The target is a carrier domain-containing protein from Helicobacter, and the sequence shown may be only one domain of it.

Target sequence: MEKIYKKLQDILELDVINDKDLLEDFEDWDSLSIITLITFLDKEYGIVLYTNEIKSAKTVGDLVALIQKKR

Starting nanobody (VHH): DVQLVESGGGLVHPGGSLRLSCAASGRTFSHPLMGWFRQAPGKDREFVAAIIWSDDSTYYADSVQGRFTISRDNDKNSVYLQMNSLKPEDTAVYYCAAARRRKGLFPSGSYDYWGRGTQVTVSS

Predicted structure:
Amino acid sequence: MEKIYKKLQDILELDVINDKDLLEDFEDWDSLSIITLITFLDKEYGIVLYTNEIKSAKTVGDLVALIQKKR
Amino acid sequence: DVQLVESGGGLVHPGGSLRLSCAASGRTFSHPLMGWFRQAPGKDREFVAAIIWSDDSTYYADSVQGRFTISRDNDKNSVYLQMNSLKPEDTAVYYCAAARRRKGLFPSGSYDYWGRGTQVTVSS
Repeated sequence: MEKIYKKLQDILELDVINDKDLLEDFEDWDSLSIITLITFLDKEYGIVLYTNEIKSAKTVGDLVALIQKKR
Repeated sequence: DVQLVESGGGLVHPGGSLRLSCAASGRTFSHPLMGWFRQAPGKDREFVAAIIWSDDSTYYADSVQGRFTISRDNDKNSVYLQMNSLKPEDTAVYYCAAARRRKGLFPSGSYDYWGRGTQVTVSS
């Protein structure tokens, strides 16, 4: 769990991240970041997620819950 | 485009209180991150407080935690800083800042718009 939050902070270049944060507000939440996250999840956890699934998440908390559901 | 105007600064005795206001003028805009910074003479501008517009989450520098409160009013397009239990170390020019996109909170480089500042002096 904390490894996923740490990776999100790294990808998005954030000093603070919160489950309530809106993904669409982040300057760095873009196609490159989504692909980077998808690759990380596959390599680290064997999780297969597609861009449309990740884009369905509104908040950081929603995204983390989606990832947990796939583990 | 967008101008930020601070007000409410002044001279106050130690232990006193001040409330700073920051009004955004110009076009209505959505700014996911707004905050306050301060700069004392001969020092670097430092982070004071930030608010996340979407959910009102607030963040504070350690030096002001528990004494200062950032808040906002969407209807008036304004941000406030309530400063209680003021100390001489709080003496500085206080700046309001806003970012067009959500970035890191603490670096001043994250913020795109800046007010001209309002002086706060805490002295006996």

The site is a largely acidic stretch of the target from Glu13 to Glu27, mostly loop, with Glu24 and Asp25 in a helix. Residues are numbered sequentially along each chain, without an antibody numbering scheme. All structures and outcomes come from prediction rather than measurement, and real binding may differ. Each trial edits the template, the best design so far, and is compared with it.

## Trial 1

G104S, in the binder's CDR3, is computed to be unfavorable. Gly104 only grazes target Glu13, Leu14 and Asp15, whereas serine hydrogen-bonds to the backbone of Glu13 and Asp15 and rests against Asp15. These added contacts do not explain the decline.

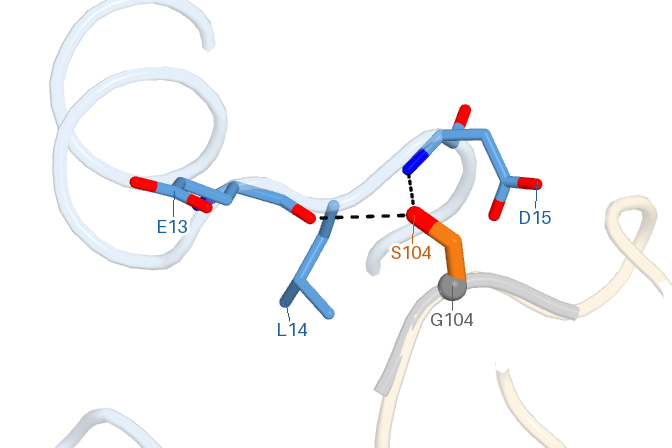
G104S beside target Glu13, Leu14 and Asp15, with the old side chain in gray, the new one in orange and target residues in blue. Dashes in these pictures mark polar contacts in a single prediction; the text follows the consensus of the predictions, so the two can differ.

## Trial 2

With R101G, R102K, G104R and P107L, all in CDR3, the design is much less likely to bind, by the model. No reliable binding pose emerges. In the template, binder Arg101 hydrogen-bonds to the backbone of target Glu24, Asp25 and Phe26, while Arg102 bonds to the Val16 backbone and forms a salt bridge with Asp21. Lysine keeps the charge but lacks arginine's broad array of hydrogen-bond donors. Losing both arginines may be responsible, although no edit is isolated.

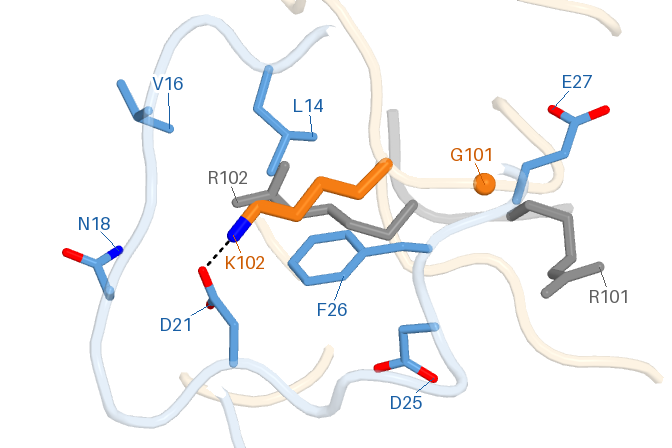
R102K and R101G near target Val16, Asp21, Asp25, Phe26 and Glu27.

## Trial 3

P32I (CDR1), Y59R (CDR2), G104K and F106L (CDR3) are together predicted to be strongly deleterious. The model cannot place the binder with confidence. Binder Tyr59 and Phe106 both lie against target Val16 in the template, so removing the two aromatic rings may cost nonpolar contact that extra positive charge cannot replace.

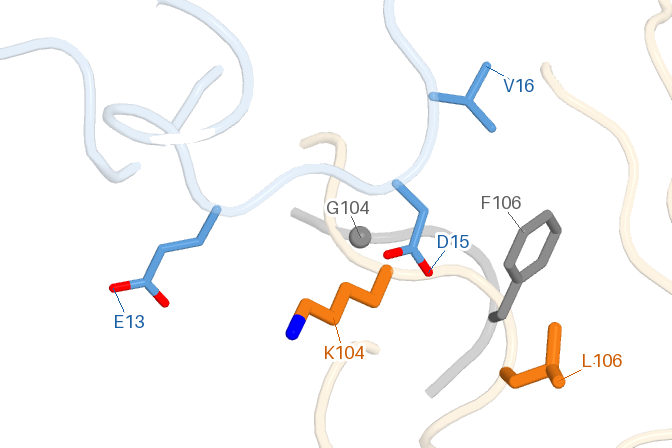
G104K and F106L near target Glu13, Asp15 and Val16.

## Trial 4

After the single CDR3 edit L105R, the modelled interface deteriorates sharply. The pose becomes uncertain. Binder Leu105 sits against target Val16 and makes a backbone hydrogen bond to Asp15. Although the site is acidic, this position faces a hydrophobic side chain, which probably suits leucine better than a long, charged arginine.

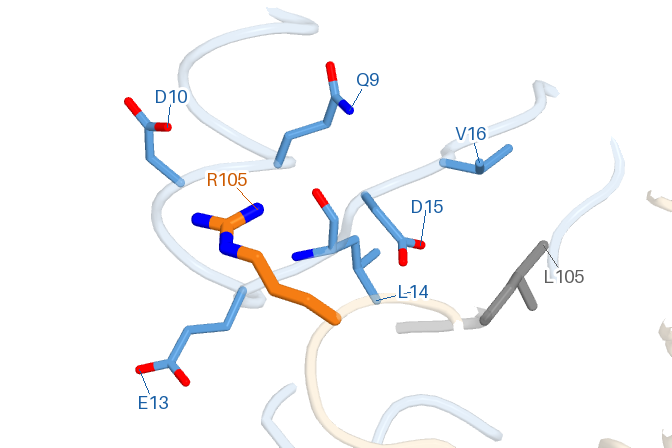
L105R, overlaid on the template's pose, near target Glu13, Leu14, Asp15 and Val16.

## Trial 5

Combining S54K and D55L in CDR2 with R101N and F106G in CDR3 is computed to be highly unfavorable. No dependable pose remains. In the template, binder Ser54 and Asp55 touch target Leu22 and Lys20. Asparagine may be too short to reproduce Arg101's bonds, and glycine has no side chain to cover target Asp15 and Val16, but the individual effects are unknown.

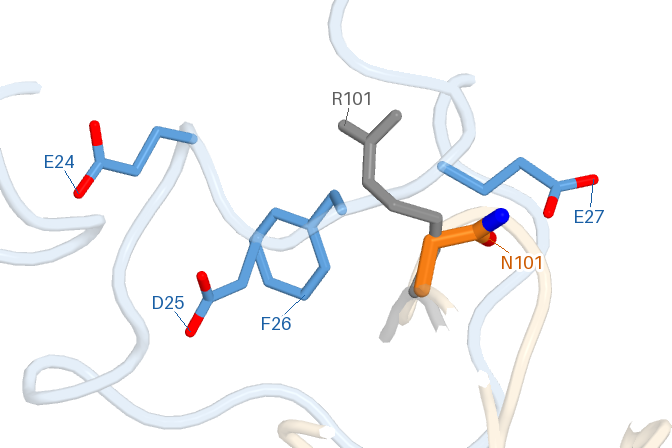
R101N, overlaid on the template's pose, near target Glu24, Asp25, Phe26 and Glu27.

## Trial 6

P32V, in CDR1, makes the design more likely to bind, by the model. Valine contacts target Asp25 just as proline does, while binder Arg101 loses its hydrogen bonds to the Asp25 and Phe26 backbone. The contacts therefore do not account for the gain; releasing proline's constraint on the loop is one possibility. This design becomes the template.

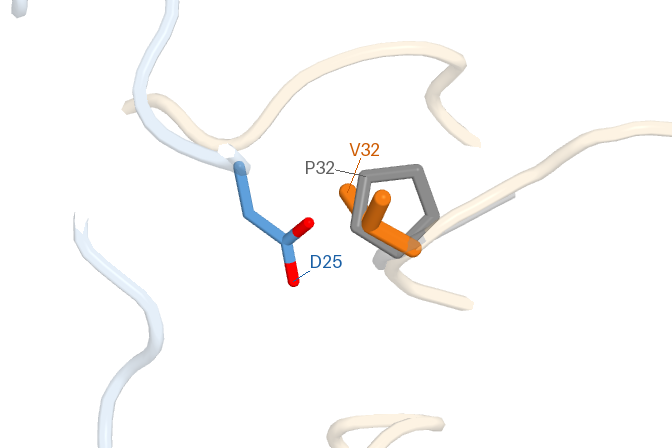
P32V beside target Asp25.

## Trial 7

G104S, now alongside Val32, is predicted to be deleterious. Serine again bonds to the backbone of target Glu13 and Asp15, and binder Arg101 recovers its bonds to Asp25 and Phe26. More hydrogen bonds evidently do not guarantee a better prediction.

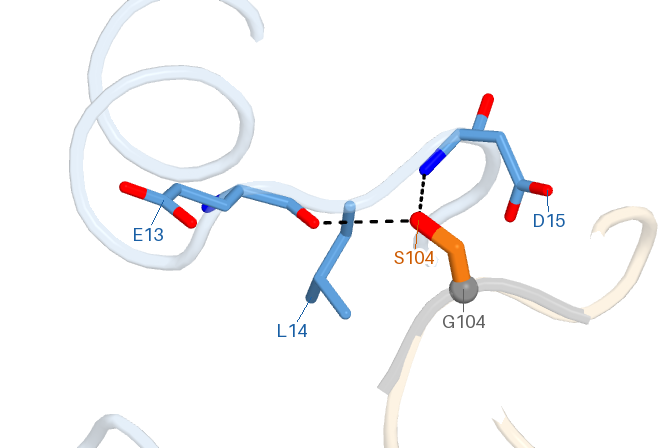
G104S near target Glu13, Leu14 and Asp15.

## Trial 8

With L33A (CDR1), W53L and D55S (CDR2) and G104S, the modelled interface improves. Binder positions 33 and 53 make no consistent target contact before or after. Ser55 keeps the contact with target Lys20 while removing a negative charge close to target Asp21, which may relieve repulsion. Ser104 and Arg101 gain the same bonds as in trial 7.

Because G104S alone is unfavorable, the benefit presumably depends on one or more of the other edits, though none can be singled out. All four enter the template.

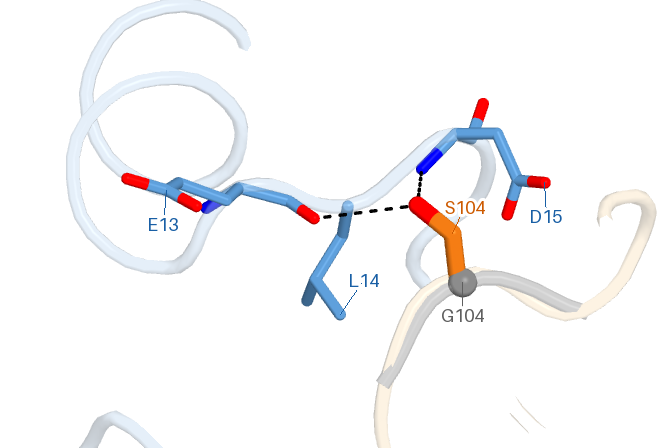
G104S, one of this trial's edits, beside target Glu13, Leu14 and Asp15.

## Trial 9

I52N and S55P in CDR2, with R102Y and S104L in CDR3, leave the design far less likely to bind, by the model. Its placement is unresolved. Tyrosine cannot form binder Arg102's salt bridge with target Asp21, and leucine lacks Ser104's hydroxyl. These losses, or the CDR2 changes near target Lys20 and Asp21, could contribute.

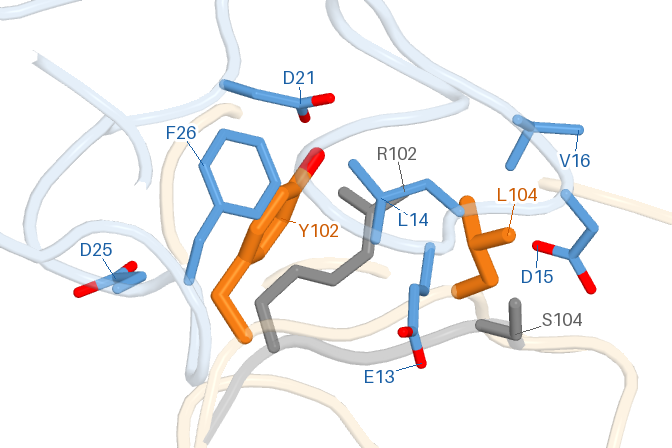
R102Y and S104L, overlaid on the template's pose, near target Glu13, Asp15, Val16 and Asp21.

## Trial 10

The CDR3 set R101Y, R102E, S104D and L105M is predicted to be severely deleterious. The model finds no convincing pose. The binder loses two positive charges and gains negative ones where the template meets target Asp21 and Asp15, making electrostatic repulsion a plausible cause.

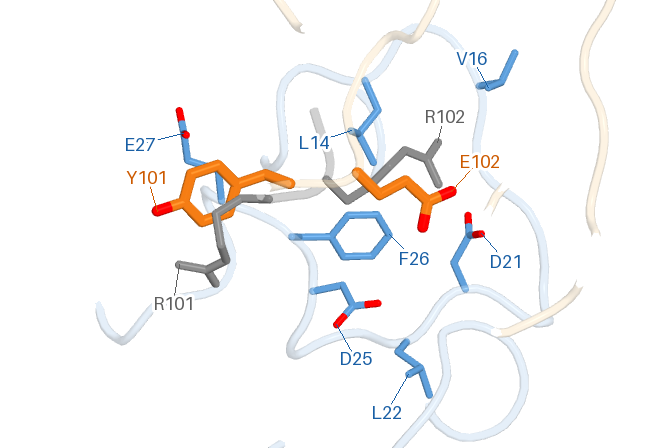
R102E and R101Y, overlaid on the template's pose, near target Asp21, Asp25, Phe26 and Glu27.

## Trial 11

R102Q, S104T, L105V and F106L, again in CDR3, are computed to be very unfavorable. Despite several conservative replacements, the pose is unreliable. Glutamine offers target Asp21 no countercharge, and the smaller side chains at binder positions 105 and 106 may cover target Val16 less well.

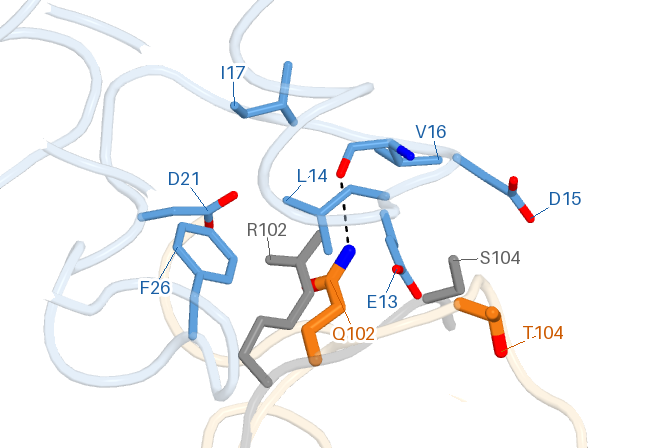
R102Q and S104T near target Glu13, Asp15, Val16 and Asp21.

## Trial 12

Under V32W, I52Y, S104N and L105E, which span all three CDRs, the modelled interface deteriorates greatly. The binder has no well-defined placement. Bulky rings replace binder Val32 and Ile52, which lie by target Asp25 and Asp21, and an acid replaces the leucine beside target Asp15 and Val16. Crowding and repulsion are both possible.

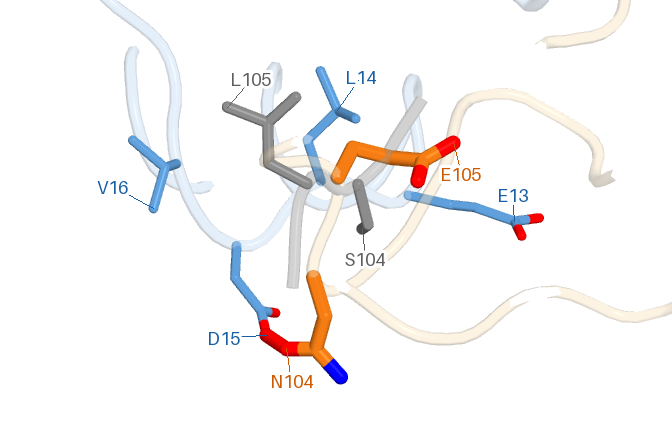
S104N and L105E near target Glu13, Leu14, Asp15 and Val16.

## Trial 13

S54L, in CDR2, is predicted to be deleterious. Both serine and leucine contact target Leu22, so the contacts offer no clear explanation. Pairing one leucine with another is chemically reasonable, but here the small polar residue is preferred.

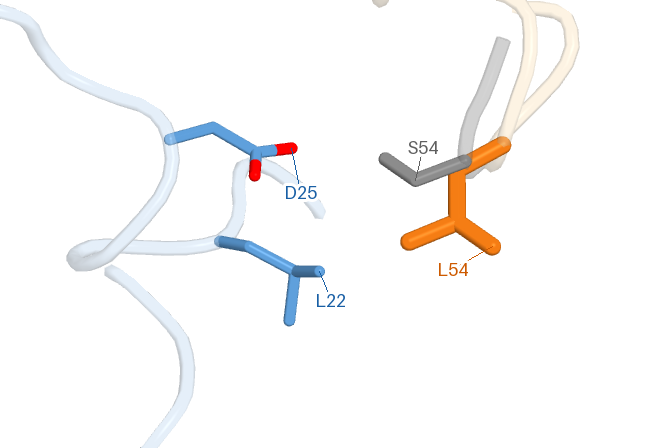
S54L beside target Leu22 and Asp25.

## Trial 14

L105R, applied to the current template, makes the design much less likely to bind, by the model. As in trial 4, the pose is no longer trustworthy. The same result in two backgrounds supports the inference that leucine's nonpolar contact with target Val16 matters.

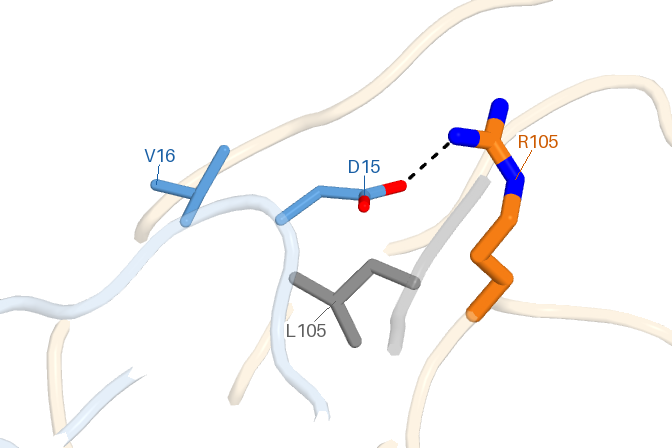
L105R near target Asp15 and Val16.

## Trial 15

I52Y alone is computed to be strongly unfavorable. Binder Ile52 in CDR2 only brushes target Asp21, yet tyrosine leaves the model unsure of the pose. The ring may crowd the interface or disturb neighboring binder loops, so a light contact need not mean spare room.

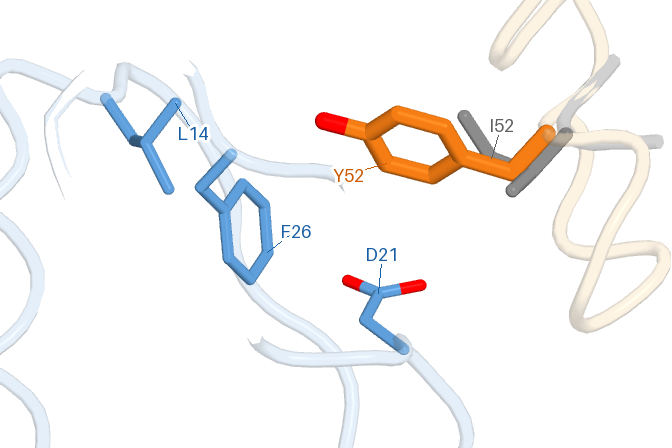
I52Y near target Leu14, Asp21 and Phe26.

## Trial 16

A33L (CDR1), I52T (CDR2), R102I and S108P (CDR3) are jointly predicted to be highly deleterious. Binder positions 33 and 108 still lack stable target contacts, and Thr52 grazes target Asp21 much as isoleucine does. Ile102 keeps the backbone bonds to target Asp25 and Glu27 and the packing against Asp25 and Phe26, but loses the Asp21 salt bridge and the Val16 bond. Binder Arg101 also loses its bonds to the target backbone.

New hydrogen bonds from binder Ser54 and Ser55 to target Asp25 and Asp21 apparently do not compensate. The pattern suggests that the arginine interactions matter, without isolating R102I.

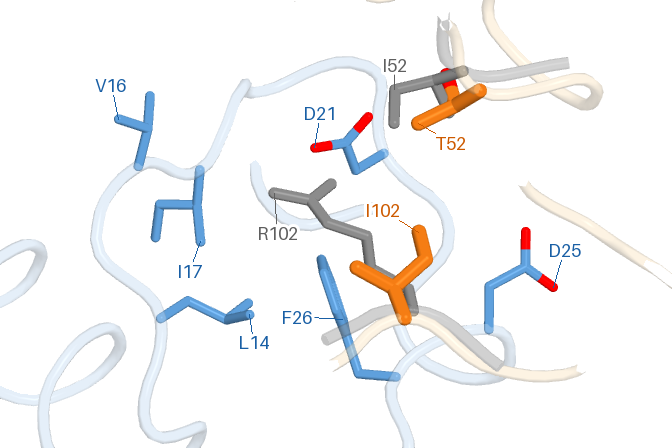
R102I and I52T near target Val16, Asp21, Asp25 and Phe26.

## Trial 17

With V32L (CDR1), S54A (CDR2), R101L and S104Y (CDR3), the modelled interface deteriorates. Binder Leu32 loses steady contact with target Asp25, while Ala54 still touches Leu22. Leu101 keeps the Glu27 contact but none of arginine's hydrogen bonds. Tyr104 lies along target Glu13, Leu14 and Asp15 and bonds backbone to backbone with Glu13, so a large residue can fit here.

Elsewhere, binder His31 and Ser55 gain bonds to target Asp25 and Asp21, while Arg102 and Lys103 lose packing against Asp25 and Glu27. The losses may outweigh the gains, but no single cause is established.

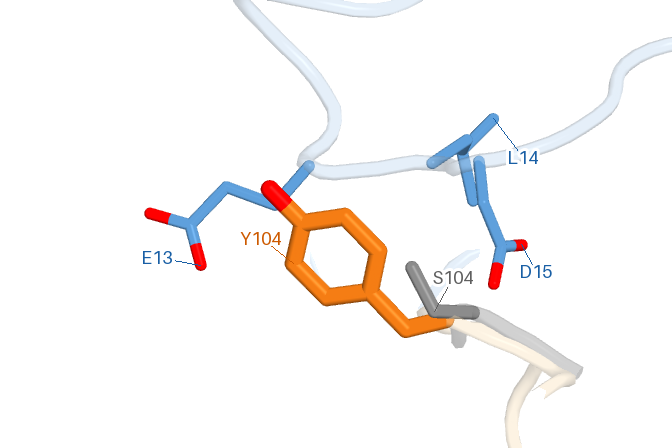
S104Y beside target Glu13, Leu14 and Asp15.

## Final design

The best design is that of trial 8, carrying P32V, L33A, W53L, D55S and G104S. By the model, it is far more likely to bind than the starting nanobody, and its interface is predicted with confidence.

Final sequence: DVQLVESGGGLVHPGGSLRLSCAASGRTFSHVAMGWFRQAPGKDREFVAAIILSSDSTYYADSVQGRFTISRDNDKNSVYLQMNSLKPEDTAVYYCAAARRRKSLFPSGSYDYWGRGTQVTVSS

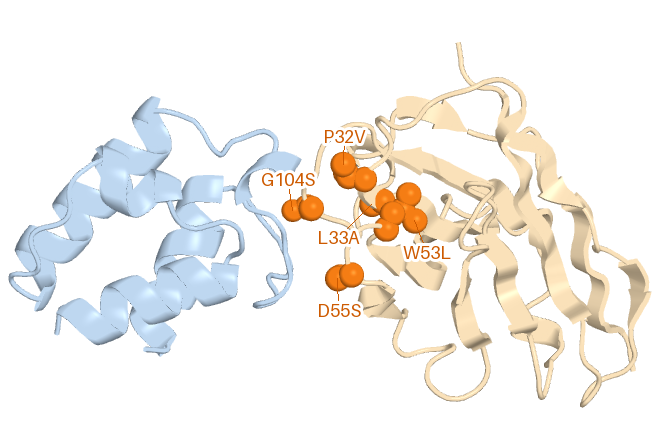
The final complex, with the target in pale blue, the binder in pale orange and side chains that differ from the start as orange spheres.

## What the predictions favor

CDR3 carries most of the modelled interface. The predictions favor basic residues at binder positions 101 to 103: Arg101 bonding to the target backbone from Glu24 to Phe26, Arg102 pairing with Asp21, and Lys103 pairing with Glu27. The arginines are changed only in combinations, and Lys103 is never varied. Target Val16 appears to call for hydrophobic partners, with the clearest evidence for Leu105, joined by Phe106 and Tyr59.

Around this core, the predictions favor valine over proline at binder position 32, isoleucine at 52, and small, uncharged serines at 54 and 55. Ser104 is supported only in company with Ala33, Leu53 and Ser55. They disfavor arginine at 105, tyrosine at 52, leucine at 54, and combinations that remove the CDR3 arginines or bring acidic side chains toward this acidic site.